The target was a protein from Hyphomicrobiales containing an RNA polymerase alpha subunit C-terminal domain: MQSPHSPVDDLELSVRTGNVLRRYGITTIDRFLQLTKPEVMFFRHAGAKTWREIQEVQINLRRNERRQSLPGRAAELLRGLNELGPELAQAGFFIRPDAKGRLRLGRYVTKEDFDEEN

The starting design was a 71-residue minibinder: MSREEKEEFVRKAKRLERKLEEKLAELESILREEKLDEDTEEYLKDLREDIKRFIEIIRRERRRVERELAQ

Modelled complex:
Amino acid sequence: MQSPHSPVDDLELSVRTGNVLRRYGITTIDRFLQLTKPEVMFFRHAGAKTWREIQEVQINLRRNERRQSLPGRAAELLRGLNELGPELAQAGFFIRPDAKGRLRLGRYVTKEDFDEEN
Amino acid sequence: MSREEKEEFVRKAKRLERKLEEKLAELESILREEKLDEDTEEYLKDLREDIKRFIEIIRRERRRVERELAQ
């Protein structure tokens, strides 16, 4: 049985990454969100794969936090925008969040590029 | 693209432009009417500019394809 539950234990992380975070006392979501690549690469038993996993979860948490903190009208607007994703794709565009959680529009170069992405 | 594919693209693009313009109008209404903290306001303003850019890109591509159809 591991130590008393911490908020970080609820994150979808590999066992290895979870053990690294526990070793270095990273137990709160706020502290987890503050982790940087240099910090993580300095941790024992952590490397580029560990950092990529952490970064992906940080991006998802930031995106979800923005969505949850918005007024109801804004949250509904964002949901409606995300629902346009398939229609955008049929017109040759895509919509994806960046590392800061902001939506970005891109254009597929060819139909083949589009099919490969979907 | 075949002529038929170009015509379908134009129809889909026009519909998408209208839907995005409706979202933009609602977003502008939110920015005008809601009391927002500074972080939320900044994010929604960035999103407004993103939606404007989406519309401009789609409109530009639609007009290019429409010109090809007119030849």

The binder laid two helices across a site with a greasy middle, formed by the target's helical L77, L81, L84 and L88 and strand residues F93 and L105. Around it lay the target's charged R66, R73, E87, R102, R104 and R107. All structures and binding effects here were inferred by computation, not observed. Each step changed the template, meaning the best binder so far.

The first step, L16I, seemed inconsequential for predicted binding. In the binder's first helix, isoleucine lay against the target's E87 and L88 just as leucine had, so the new branching apparently mattered little. The template stayed as it was.

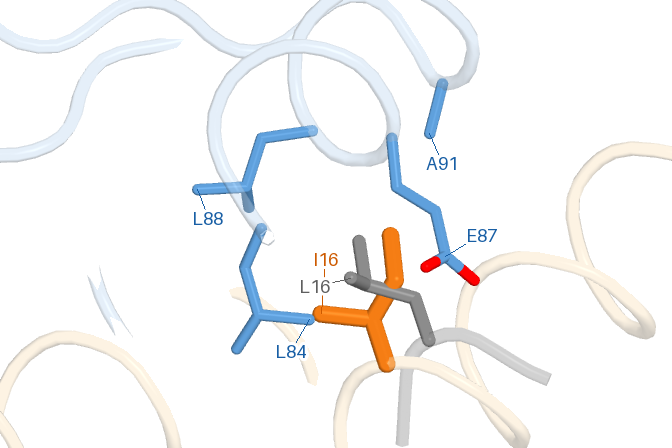
L16I beside target L84, E87, L88 and A91, with the old side chain gray, the new one orange and target residues blue. Throughout, dashed lines are the polar contacts of just the one model drawn; only those that persist from model to model count as bonds in the text.

The K19R/R53A variant, modelled with the target, was seemingly no different as a binder and was set aside. Arginine preserved the lysine's salt bridge to target E87 and its contact with L84. In the second helix, alanine removed a positive charge near target R104, but easing that repulsion brought no evident gain.

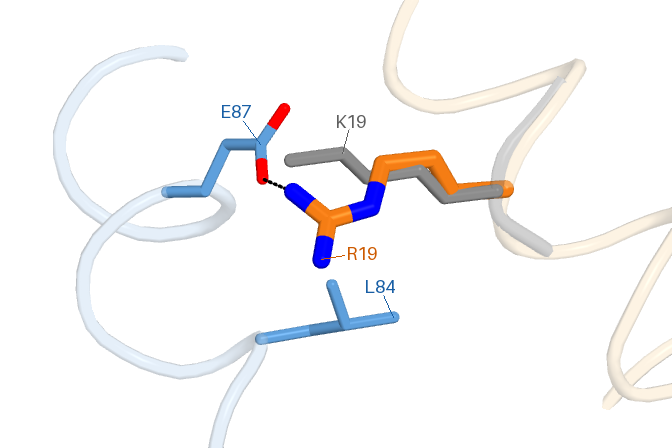
K19R with target L84 and E87.

The affinity of L27F/E34Q was estimated to be lower than the template's, and it was dropped. Phenylalanine reached target L81 as well as L77, but glutamine in the binder's loop could not keep the salt bridge to target R73. The binder's E26 lost its bridge to that arginine too. Poorer charge pairing was a plausible cause, though the larger ring may have contributed.

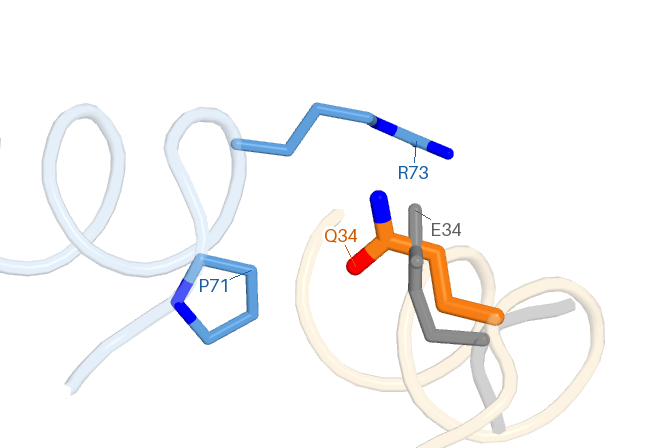
E34Q with target P71 and R73.

K12L/E61V was evaluated next, and the predicted effect was favorable. The lysine had only grazed target Q90, whereas leucine settled against it. Valine, late in the second helix, gave up a salt bridge to target R107 but still touched that residue and added F93 and F114. Nonpolar contact apparently outweighed the lost charge pair, although neither change could be credited alone. This became the template.

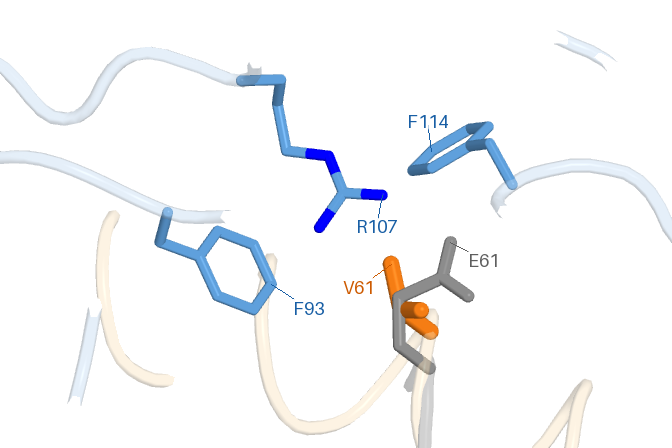
E61V with target F93, R107 and F114.

L20R/L27A, placed in that template, seemed strongly unfavorable to predicted binding and was discarded. The binder's L20 had rested on target L84, while L27 now only brushed L77. The variant could not be placed reliably, but pushing a charge into the leucine patch and shrinking another nonpolar side chain would be expected to spoil the fit.

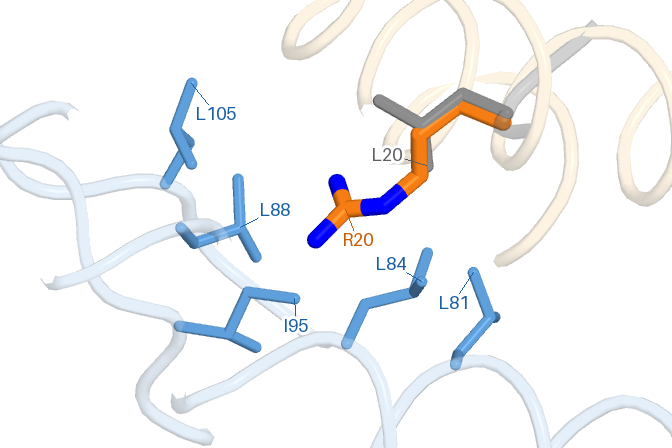
L20R, laid onto the earlier pose, with target L81, L84, L88, I95 and L105.

Modelled with the target, Y43I/I58V looked a much weaker binder and was also left behind. In the second helix, Y43 had lain against target R66 and L70, and I58 against F93 and L105. No dependable arrangement emerged. Both replacements were nonpolar but smaller, hinting that reach mattered at one or both positions.

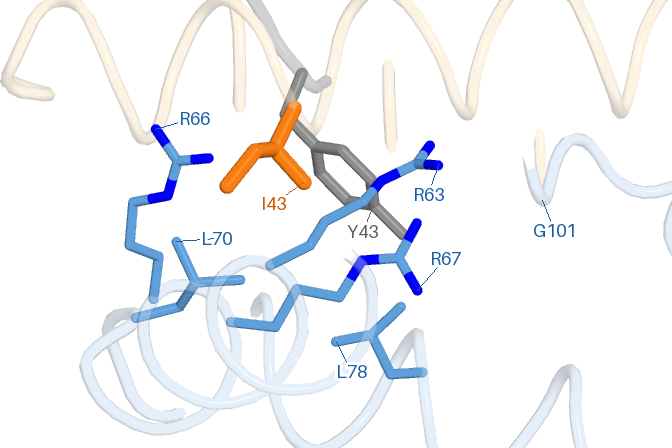
Y43I with target R63, R66, R67, L70, L78 and G101.

For I57K/I58T, estimated affinity fell far below that of the template, which was retained. Both isoleucines had covered target L105, with I58 also meeting F93. The variant's position was too uncertain to read contacts from, but a charge and a hydroxyl were probably poor partners for this oily strand surface.

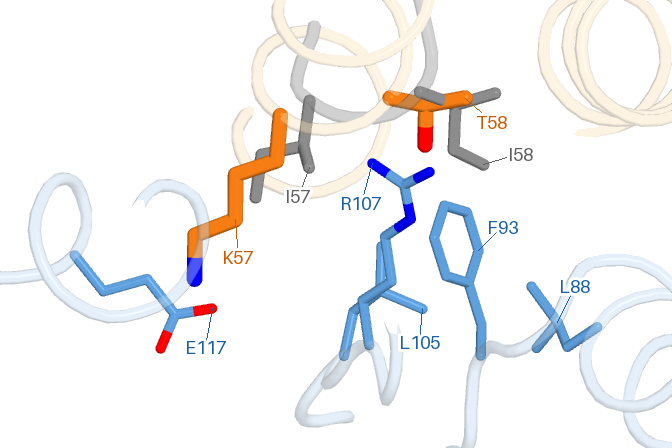
I57K/I58T with target L88, F93, L105, R107 and E117.

The computational call on E26N/Y43A was unfavorable, so neither change was kept. Asparagine lost the salt bridge to target R73 and scarcely reached L77. Alanine abandoned the tyrosine's contacts with target R66 and L70. Either loss could have been responsible.

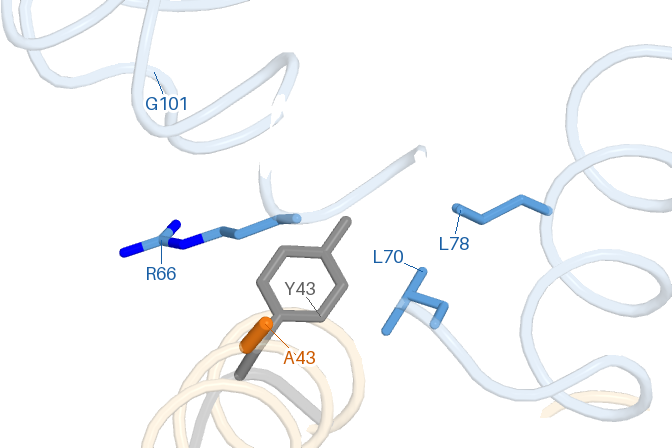
Y43A with target R66, L70, L78 and G101.

Y43E/L44D appeared, in the prediction, to harm binding severely and went no further. It replaced the tyrosine, along with a leucine that sat on target A74, with acids, and the complex could not be modelled convincingly. Despite the nearby target arginines, this stretch seemed to need nonpolar bulk.

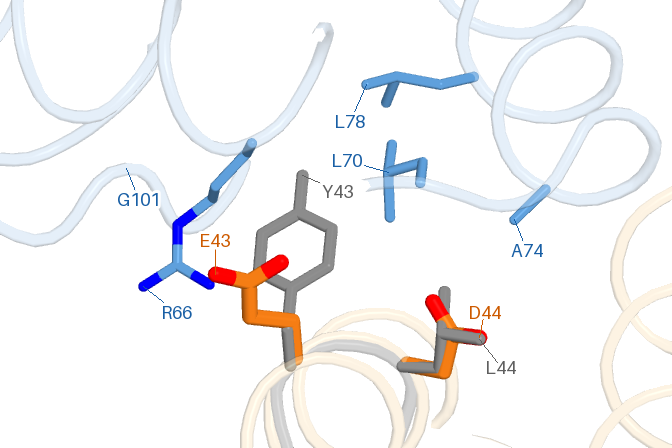
Y43E/L44D, laid onto the earlier pose, with target R66, L70, A74, L78 and G101.

The modelled E26D/S29P variant seemed to bind about as well as the template, which stayed. The shorter aspartate lost hold of target R73 and L77, and proline gave up the serine's hydrogen bond to R73, while the binder's D46 gained a bridge to target R102. That E26's contacts could be spared suggested that Y43A had been the costlier half of E26N/Y43A.

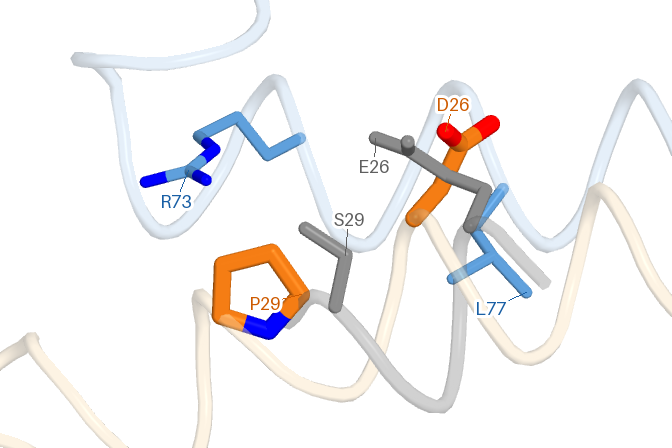
E26D/S29P with target R73 and L77.

R15A/F54L had an estimated affinity close to the template's and was not adopted. Alanine removed a salt bridge to target E87. Leucine, midway along the second helix, kept target L105 and found F93, but lost the ring's contacts with I95, L103 and R104. Neither that bridge nor an aromatic ring at 54 looked essential.

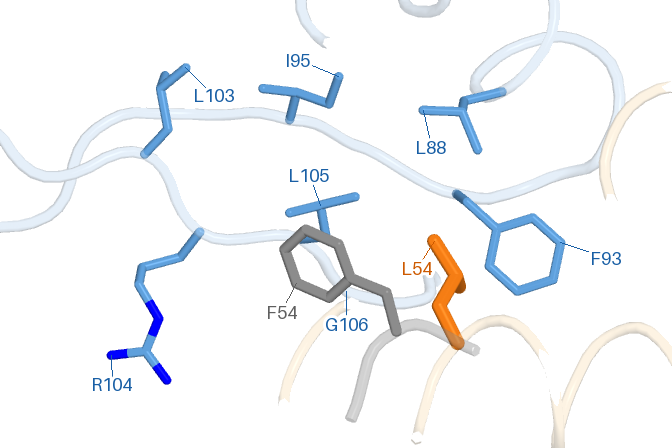
F54L with target L88, F93, I95, L103, R104, L105 and G106.

For L12F/K23I the computed verdict was neutral, again leaving the template in place. Phenylalanine extended from target Q90 to E87 and A91, and isoleucine traded G80 for L77 and L84 while keeping L81. However, the binder shifted, its F9 leaving target A91 and F93 and its R15 losing the bridge to E87. Gains and losses may have cancelled.

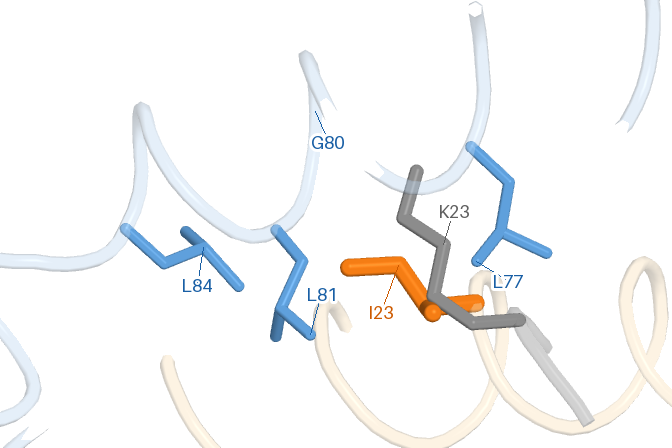
K23I with target L77, G80, L81 and L84.

L20F seemed favorable to predicted binding. Where leucine had met only target L84, phenylalanine spanned L81, L84 and L88. As a lone change it could take the credit, probably for filling the nonpolar middle more completely, which also fitted the poor showing of the variant with arginine here. It was carried into the template.

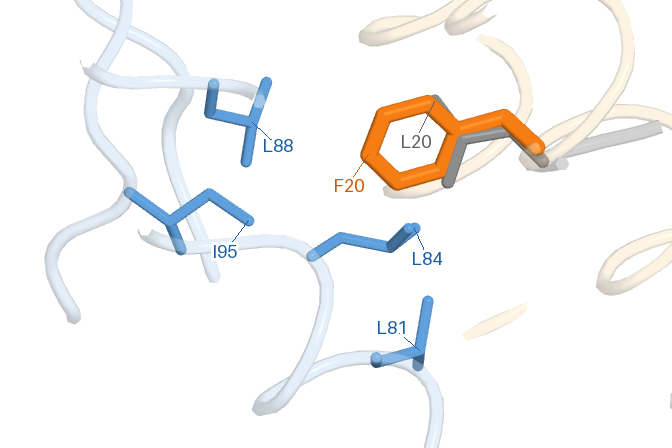
L20F with target L81, L84, L88 and I95.

In the modelled complex, E34D/F54N was seemingly a far weaker binder, and it was rejected. Aspartate preserved the loop's bridge to target R73, but asparagine kept only L105 of the strand residues the ring had covered. The binder's D50 also lost its bridge to target R102 and its hydrogen bond to the L103 backbone, pairing with R104 instead. A small polar group at 54 was the likelier culprit.

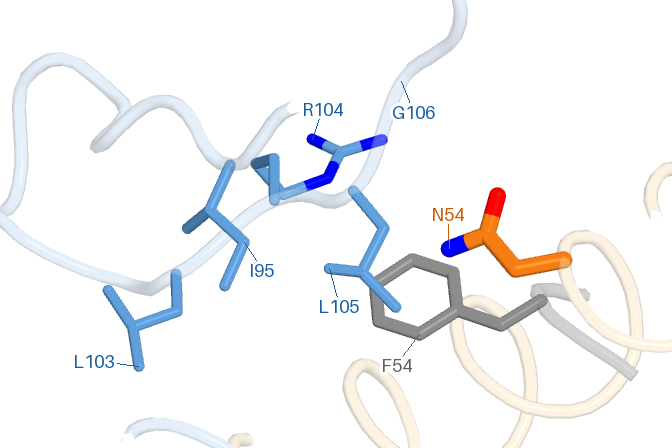
F54N with target I95, L103, R104, L105 and G106.

The affinity of D39E/F54I was estimated to be higher than the template's. Near the start of the second helix, aspartate had hardly reached target R66, whereas the longer glutamate lay against it and formed a salt bridge. Isoleucine held target I95 and L105, while the binder's F20 gained I95 and its L47 gained L103. The new bridge, a snugger core or both could have helped, and the pair joined the template.

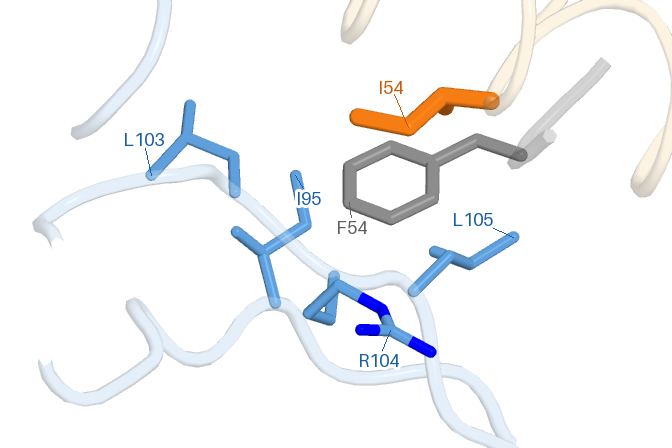
F54I with target I95, L103, R104 and L105.

E34D/T40D drew a neutral prediction and was not kept. D34 again maintained the bridge to target R73, supporting the inference that F54N had caused the earlier drop. Threonine 40 had only skimmed target L70 and P71, whereas aspartate rested on L70 and bridged to R66. That may have added little because the binder's E39 already paired with this arginine.

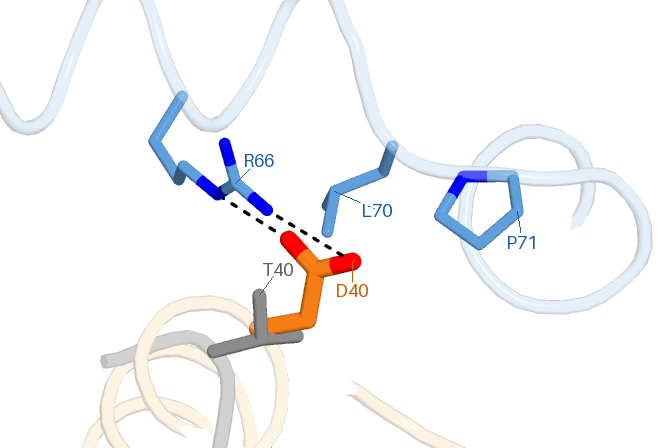
T40D with target R66, L70 and P71.

The best design carried K12L/L20F/D39E/F54I/E61V and was predicted to bind far better than the start, with a confidently modelled interface, although V61's contacts were no longer evident in it.

Its sequence was: MSREEKEEFVRLAKRLERKFEEKLAELESILREEKLDEETEEYLKDLREDIKRIIEIIRRVRRRVERELAQ

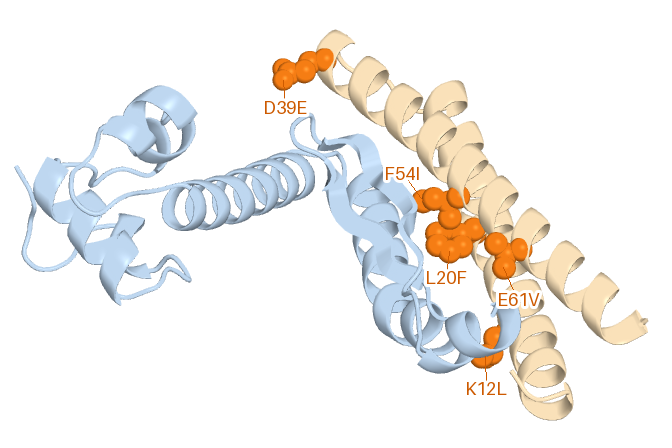
The final complex, with the target pale blue, the binder pale orange and side chains that differ from the start as orange spheres.

Overall, the predictions favored a well-filled nonpolar core. The clearest preference was for phenylalanine at binder position 20, against target L81, L84, L88 and I95. Position 54 suited a hydrophobic side chain, aromatic or not, and isoleucines at 57 and 58 covered target L105 and F93. The models also favored keeping Y43 and L44 against target R66, L70 and A74, with leucine at 12 and valine at 61 helping as a pair.

At the rim, they favored acids able to reach the target's arginines: binder E39 for R66, either acid at 34 for R73, and D50 for R102. Individual polar contacts from binder positions 15, 26 and 29 appeared dispensable, and a further acid beside R66 brought no clear gain. What the predictions argued against, always from paired changes, was putting charged or polar groups at binder positions 20, 44, 54, 57 and 58, or trimming the side chains at 43 and 58.